# A nanobody against an actinomycete DivIVA domain-containing protein

A surface that mixes acidic, basic and nonpolar side chains sets a binder competing demands. Charges that attract one residue can repel its neighbour, and covering a greasy patch can take water away from a nearby charge. This is the problem posed by a stretch of helix and loop on a DivIVA domain-containing protein from Actinomycetes, approached here with a nanobody (VHH). All structures and binding outcomes described below come from computation, not measurement.

Target sequence: MSQYFQVGKVDLWNPSNRVAELFVRTSEAVAPLVGVPTGIGPMRADDYEIDLDVFVGFVDALVSQYRRSSHPILRSLLEGFLATALVLVDRADRDLPALRADAPLDPRDVSVGADGISPLGDAERLKQLAVAQARAMPR

Starting nanobody: QVQLQESGGGLVEAGGSLRLSCLGSGLILSDLRMGWFRQAPGKEREFVASIRGRGGSTNYADSVKGRFTISRDNAKNTVYLQMSSLKPEDTAVYYCAGRSLLSPPVWGQGTQVTVSS

Here is the predicted structure of the unmutated complex.
Amino acid sequence: MSQYFQVGKVDLWNPSNRVAELFVRTSEAVAPLVGVPTGIGPMRADDYEIDLDVFVGFVDALVSQYRRSSHPILRSLLEGFLATALVLVDRADRDLPALRADAPLDPRDVSVGADGISPLGDAERLKQLAVAQARAMPR
Amino acid sequence: QVQLQESGGGLVEAGGSLRLSCLGSGLILSDLRMGWFRQAPGKEREFVASIRGRGGSTNYADSVKGRFTISRDNAKNTVYLQMSSLKPEDTAVYYCAGRSLLSPPVWGQGTQVTVSS
């Protein structure tokens, strides 16, 4: 049995029931960090309706928190959820002001983290993770 | 390798019509916000029209509202710009572009539109 995350008639993601429940519960657990509602509605007929403007605001606020935090554990705990949420925002054809990266002046000044991708806390890191996760996120 | 291919440009008399096409190769255009831009000689590239990904909502520059229509055919992986009531000031190279939250912008090579008086 699978569930859908939807905006109107547009399906964004069709996870298993277990993965869908984990995503929703995680969104509720992290919402207090930013003090805004998630935008993910209650399940009806195996579907979650997303209030897109609210959800985009929620994800944007979390991206801001992720980028501005100096706590590596906070960043680490958030980034799996954020990468998944970014795929949904992308599929809904929306932008996030907090995800805009300041480009380095010299490409040789770009740092990489220990895992060979952009450092923890960087907007580009979240984009890289989201691109990878999208491949495992059926619509 | 070319990911966006414009076509349909040419010479047309004032008051005439043209339809530009933008074909995606290796890109799924229905997942992108697609747009048309134009650049006249000696001028900066300017926005003409855009169409959101799967939702299909459109936006137009004031100078082309009511004369140009952007549309898409997802089955052909193609975006169109229908241009009507063309004026000499519409003369430019027209570029197709696509972007998303997670992807850098992709530009086509451009197609020349020349409107004679």
């Amino acid at each position: 049995m699978s569930q859908y995350f939807q905006v109107g008639k547009v399906d964004l993601w069709n996870p298993s029931n277990r993965v869908a429940e984990l995503f929703v519960r995680t969104s509720e657990a992290v919402a207090p960090l930013v003090g805004v509602p998630t935008g993910i509605g209650p399940m009806r007929a195996d579907d979650y309706e997303i209030d897109l403007d609210v959800f985009v605001g929620f994800v944007d606020a979390l991206v801001s928190q992720y980028r501005r935090s100096s706590h590596p554990i906070l960043r680490s705990l958030l980034e799996g959820f954020l990468a998944t949420a970014l795929v949904l925002v992308d599929r809904a054809d929306r932008d996030l002001p907090a995800l805009r990266a300041d480009a380095p002046l010299d490409p040789r000044d770009v740092s990489v983290g220990a895992d060979g991708i952009s450092p923890l806390g960087d907007a580009e890191r979240l984009k890289q993770l989201a691109v990878a996760q999208a491949r495992a996120m059926p619509r | 390798q070319v990911q966006l291919q414009e076509s349909g440009g040419g010479l047309v008399e004032a008051g005439g019509s043209l339809r530009l096409s933008c074909l995606g190769s290796g890109l799924i255009l229905s997942d992108l916000r697609m747009g048309w831009f134009r650049q006249a000689p000696g001028k900066e590239r300017e926005f003409v029209a855009s169409i959101r990904g799967r939702g299909g909502s459109t936006n137009y520059a004031d100078s082309v509202k009511g004369r140009f229509t952007i549309s898409r055919d997802n089955a052909k992986n193609t975006v169109y710009l229908q241009m009507s009531s063309l004026k000499p000031e519409d003369t430019a190279v027209y570029y197709c572009a696509g972007r998303s939250l997670l992807s850098p912008p992709v530009w086509g090579q451009g197609t020349q539109v020349t409107v004679s008086s």

Residues are numbered sequentially along each chain, not by an antibody scheme. Every edit is to the nanobody, and each round is compared with the parent, the best design up to that point. The starting design has no reliably modelled position on the target.

## The CDR3 and CDR2 loops

Round 1 makes L101→Q, replacing a nonpolar CDR3 side chain with an amide. In this variant, the predicted interaction with the target is about the same. Neither design settles into a dependable pose, so the tie says little about what this position needs. The parent keeps L101.

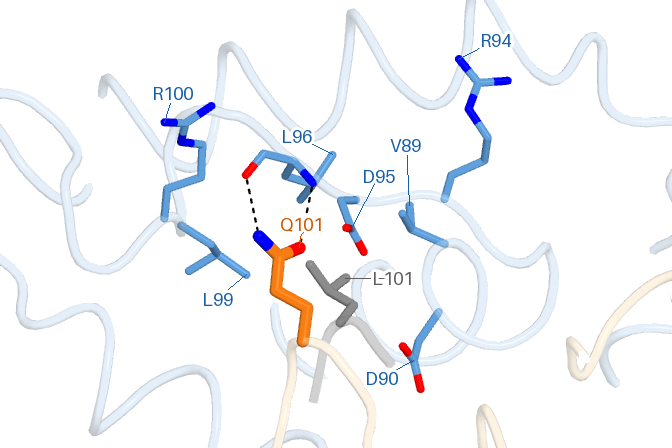
L101→Q near target V89, D90, D95, L96 and L99, with the old side chain gray, the new one orange and the target's residues blue. Each close-up shows one of several predicted models, with close polar atoms joined by dashes; only those that persist from model to model count as bonds in the text.

Round 2 makes G53→R in CDR2. With arginine in place, predicted binding rises sharply, and a well-defined complex appears. R53 forms a salt bridge with target D90, hydrogen bonds to that residue's backbone and packs against both D90 and D93, while its own backbone hydrogen bonds to D93. Glycine has no side chain to offer, so a long, positive group reaching these aspartates plausibly anchors the nanobody. R53 is carried forward.

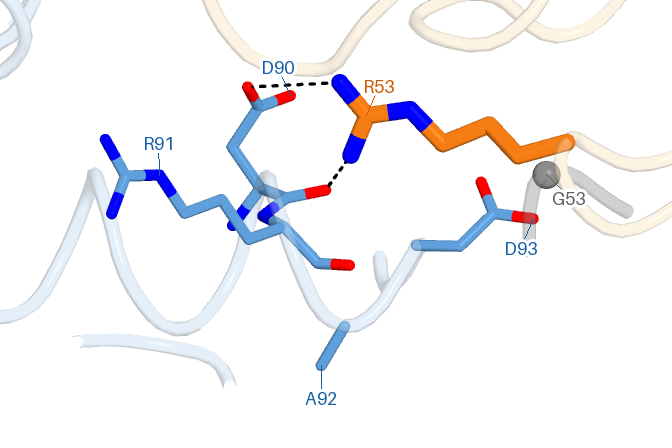
G53→R beside target D90, R91, A92 and D93.

## CDR3 beside target D90

Round 3 combines R99→Q, S100→T and L101→A. Predicted binding with these edits worsens greatly, and the pose becomes uncertain. In the parent, binder R99 forms a salt bridge with target D95, and S100 grazes D90. L101 packs against target V89, D90, D95, L96 and L99, and its backbone hydrogen bonds to D90. The edits remove a charge and most of a well-packed side chain together, so the loss cannot be assigned to any one of them. The parent stays.

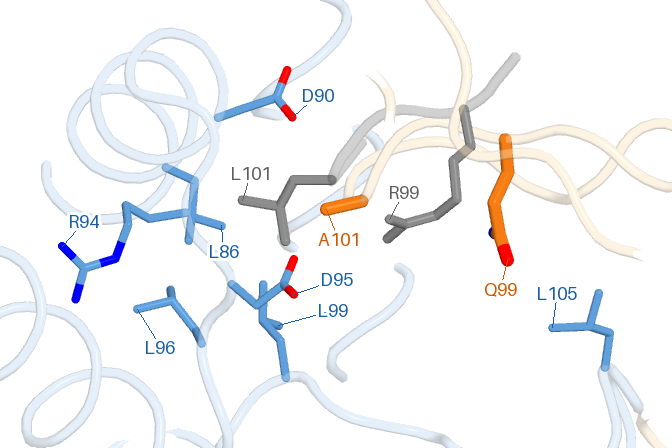
L101→A and R99→Q near target D90, D95, L96 and L99.

Round 4 tests S100→K alone. In this variant, the modelled interaction is greatly weakened. Serine only brushes target D90, and lysine might seem a natural partner for that acid, yet the nanobody no longer docks convincingly. The contacts do not explain why, though lysine may be too long for the space. The edit is dropped.

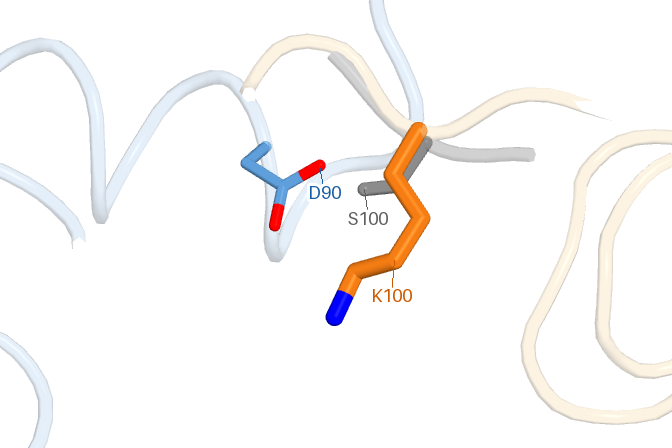
S100→K next to target D90.

Round 5 makes S100→N. With asparagine in place, predicted binding rises. The glancing contact with target D90 becomes real packing. Taken with the lysine result, this suggests room for a compact, neutral side chain a little larger than serine. N100 joins the parent.

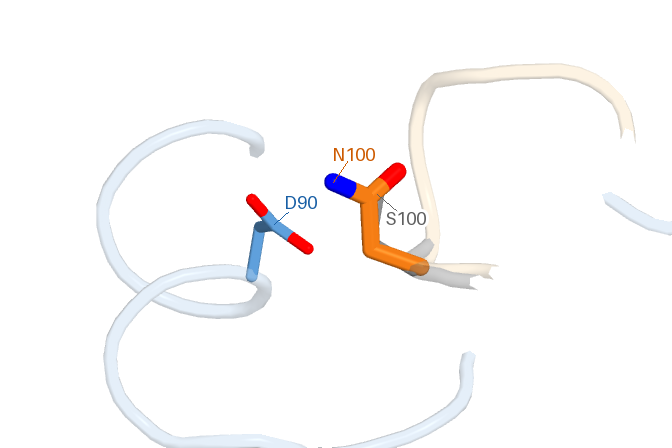
S100→N next to target D90.

## The rim at target V10 and R139

Round 6 combines I28→D in CDR1 with R54→Y and G56→N in CDR2. Predicted binding with the three improves. Positions 28 and 56 make no lasting contact before or after. At 54, arginine only skims target V10, whereas tyrosine packs against V10, R91 and D93 and hydrogen bonds to R139 and the backbone of R91. Nearby, binder R53 loses its packing on D90 and now lies close to the like charge of target R139.

A neutral ring with a hydroxyl should suit this partly basic rim better than another positive charge. Y54 is therefore the likeliest contributor, although no variant isolates it. All three edits are carried forward.

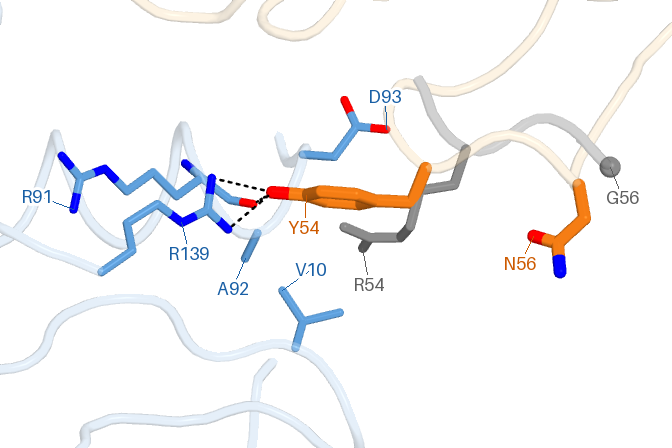
R54→Y and G56→N, with target V10, R91, D93 and R139.

## The patch around target V89 and L96

Round 7 makes L101→F. In this variant, the predicted interaction is much weaker. Phenylalanine keeps leucine's packing partners and the backbone hydrogen bond to target D90, and it also reaches target L86. Meanwhile binder L102 loses its own contact with L86. The ring may crowd its neighbour, but the contacts alone do not account for so large a drop. L101 stays.

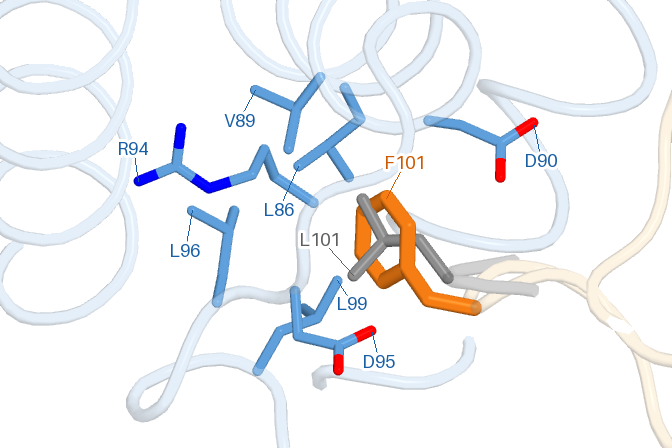
L101→F among target L86, V89, D90, D95, L96 and L99.

Round 8 combines R53→P, N100→L and L101→D. With these in place, predicted binding falls steeply, and no reliable pose remains. Proline has neither the charge that pairs R53 with target D90 nor a backbone NH to donate. Leucine puts a greasy group where N100 meets D90, and aspartate brings a negative charge to the spot L101 fills beside target D90 and D95. Any of these could contribute, and none is kept.

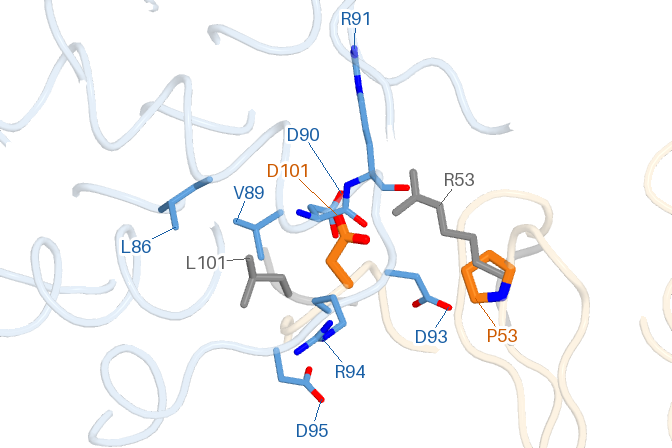
L101→D and R53→P laid onto the parent's pose, near target V89, D90, D93 and D95.

Round 9 makes L101→V. Predicted binding with valine worsens, though less than with phenylalanine. The shorter side chain still packs on target D90, D95 and L96, but it loses V89 and L99, along with the backbone hydrogen bond to D90. Binder L102 again gives up target L86. Since both a larger and a smaller nonpolar residue fare worse, the patch appears to select for leucine's length and shape. The parent is unchanged.

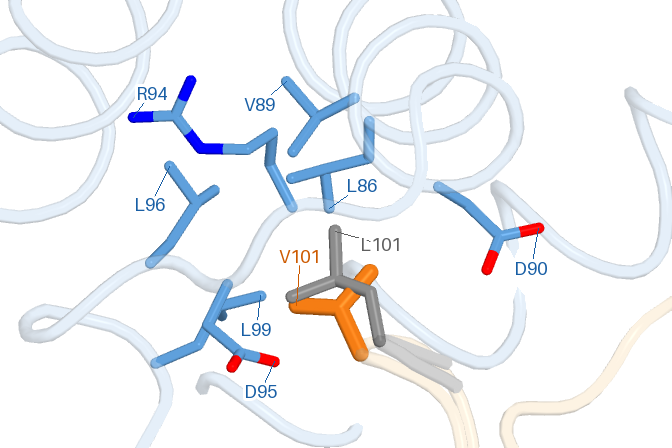
L101→V facing target V89, D90, D95, L96 and L99.

## The acidic loop at target D93 and D95

Round 10 combines R33→G in CDR1, R53→T and L102→T. In this variant, the modelled interaction is far weaker, and the placement is no longer trustworthy. In the parent, R33 forms salt bridges with target D93 and D95 and hydrogen bonds to the D93 backbone, while R53 pairs with D90. L102 lies against target L86, D90, A130 and V131. The edits strip positive charge and nonpolar surface at once, so their effects cannot be separated. The parent stays.

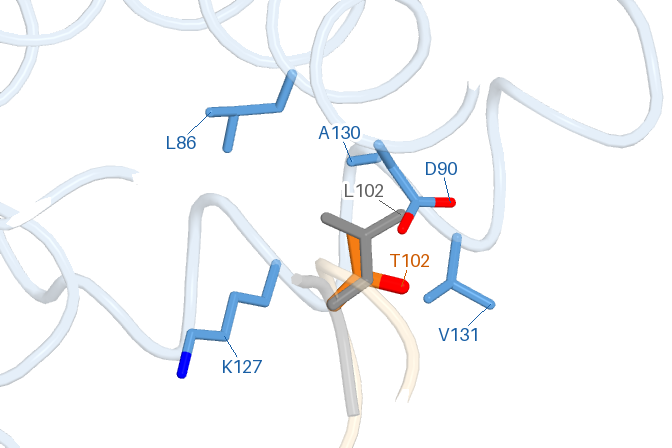
L102→T laid onto the parent's pose, beside target L86, D90, K127, A130 and V131.

Round 11 combines R52→Y, Y54→E and L101→N. With these in place, predicted binding falls a long way, and the pose shifts. R52 has a salt bridge and a hydrogen bond to the backbone at target D93, where tyrosine only packs. E54 trades the packing and hydrogen bonds of Y54 for a faint touch on V10. N101 hydrogen bonds to target D90 and the R94 backbone but leaves V89, L96 and L99.

In the shifted pose, binder F37 meets target L105, while R53 packs on D90, gains a salt bridge with D93 and moves clear of R139. These gains apparently do not repay the losses, and the edits are dropped.

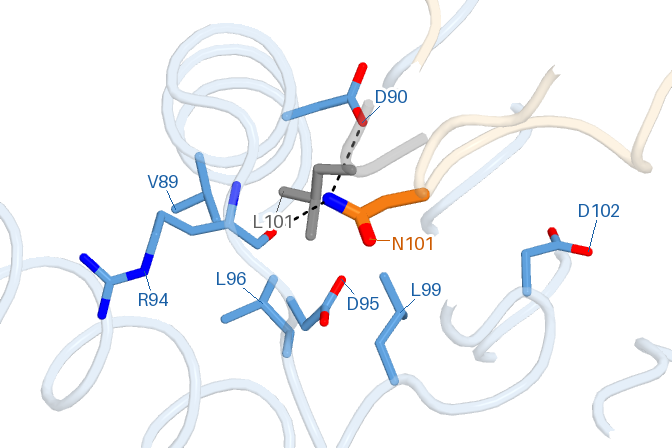
L101→N near target V89, D90, R94, D95, L96 and L99.

Round 12 combines R33→K, R52→Q and L102→W. Predicted binding with this set worsens markedly, with no dependable pose. Lysine keeps the charge of R33 but lacks the broad guanidinium group that spans target D93 and D95. Glutamine cannot reproduce the salt bridge from R52 to D93, and tryptophan is much bulkier than the leucine lying on target L86, A130 and V131. Which change matters most is unresolved, and the parent stands.

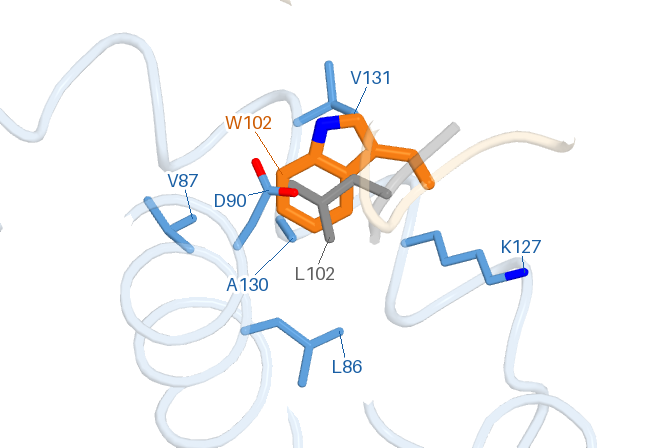
L102→W beside target L86, V87, D90, K127, A130 and V131.

Round 13 combines R33→N, R52→K and R53→P. In this variant, the predicted interaction is severely weakened, and the docking is again uncertain. All the edits remove arginines that engage target D90, D93 or D95, and only position 52 stays positive. The result supports the importance of these arginines as a group without ranking them. None of the edits is kept.

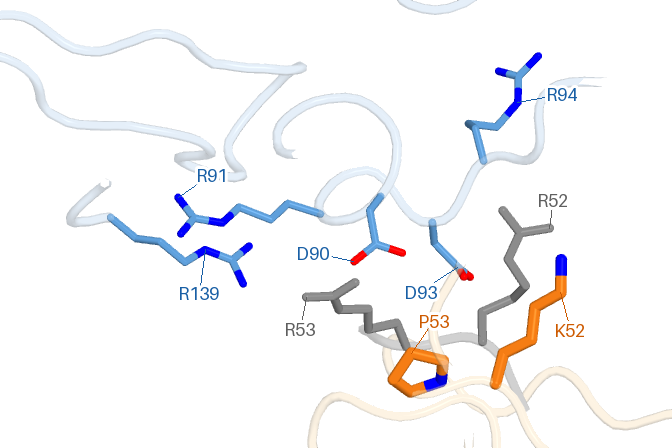
R53→P and R52→K near target D90, R91, D93, R94 and R139.

## The flanks of CDR3 and the helical face

Round 14 combines S57→P in CDR2 with R99→H and P105→R in CDR3. With these in place, predicted binding rises. Positions 57 and 105 have no persistent target contact in either design, and H99 gives up the salt bridge to target D95 without replacing it. Elsewhere, binder R33 moves its hydrogen bond from the backbone of target D93 to that of R94, and R53 regains packing on D90.

The direct contacts do not explain the gain, which may come from altered loop shape. The salt bridge from binder position 99 is dispensable, at least in this combination. All three edits are carried forward.

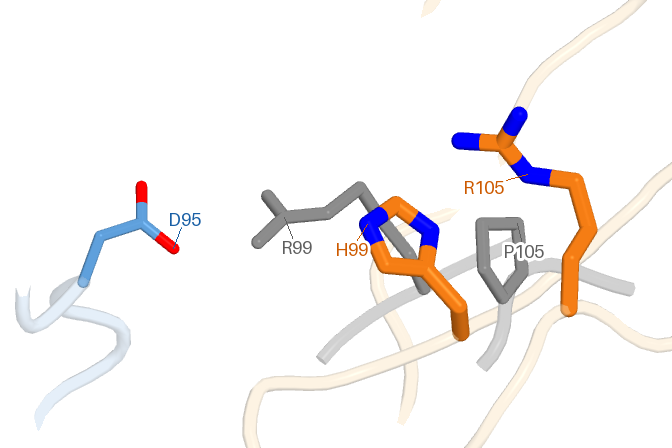
R99→H and P105→R, with target D95.

Round 15 makes L102→F. Predicted binding with phenylalanine worsens. Leucine at this stage packs on target L86, D90, K127, A130 and V131. The ring loses L86, keeps the others and reaches V87 and A134. Binder R33 gains a salt bridge with target D90, but R52 loses its bridge to D93. The added bulk may disturb the charge pairing across the interface, and L102 stays.

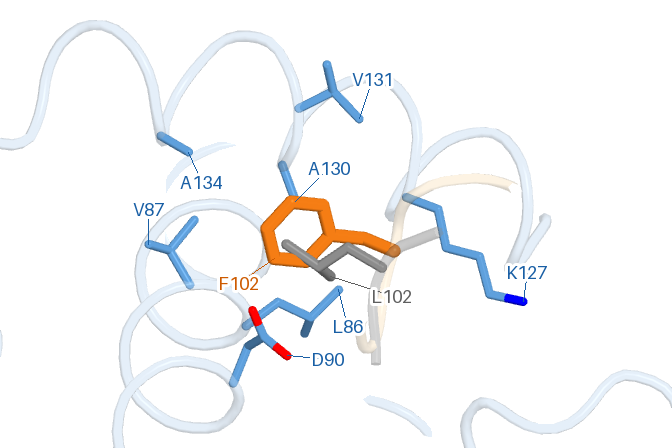
L102→F among target L86, V87, D90, K127, A130, V131 and A134.

## The assembled interface

The best design overall comes from round 14 and carries I28→D, G53→R, R54→Y, G56→N, S57→P, R99→H, S100→N and P105→R. Its predicted binding is far better than the start's, and its interface is modelled with confidence.

Final nanobody: QVQLQESGGGLVEAGGSLRLSCLGSGLDLSDLRMGWFRQAPGKEREFVASIRRYGNPTNYADSVKGRFTISRDNAKNTVYLQMSSLKPEDTAVYYCAGHNLLSPRVWGQGTQVTVSS

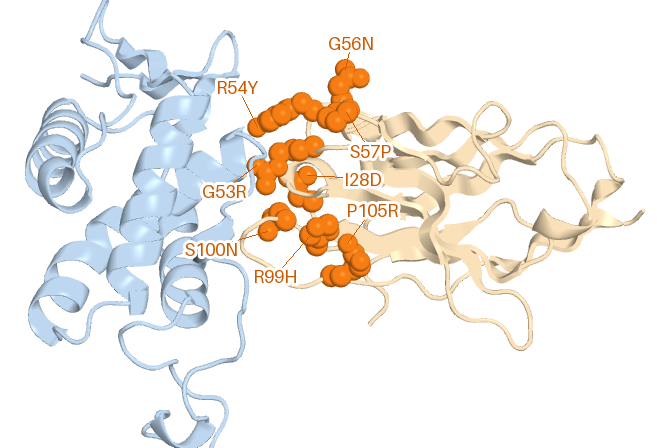
The whole final complex, with the target pale blue, the binder pale orange and the side chains that differ from the start as orange spheres.

## What this target wants

The predictions favor arginines at binder positions 33, 52 and 53, meeting target D90, D93 and D95 with salt bridges and hydrogen bonding to the nearby backbone. R53 has the most direct support, since R33 and R52 change only alongside other edits. They also favor a compact asparagine at 100 against target D90 and, less certainly, tyrosine at 54 on the rim formed by target V10, R91 and R139.

For nonpolar packing, the predictions favor leucine at binder 101, against target V89, L96 and L99, and at binder 102, against target L86, A130 and V131. They argue against phenylalanine at either position, valine at 101, lysine at 100 and combinations that strip away the interface arginines. A larger footprint or an extra positive charge near an acid is not enough here, as the modelled site seems to reward side chains that fit without displacing their neighbours.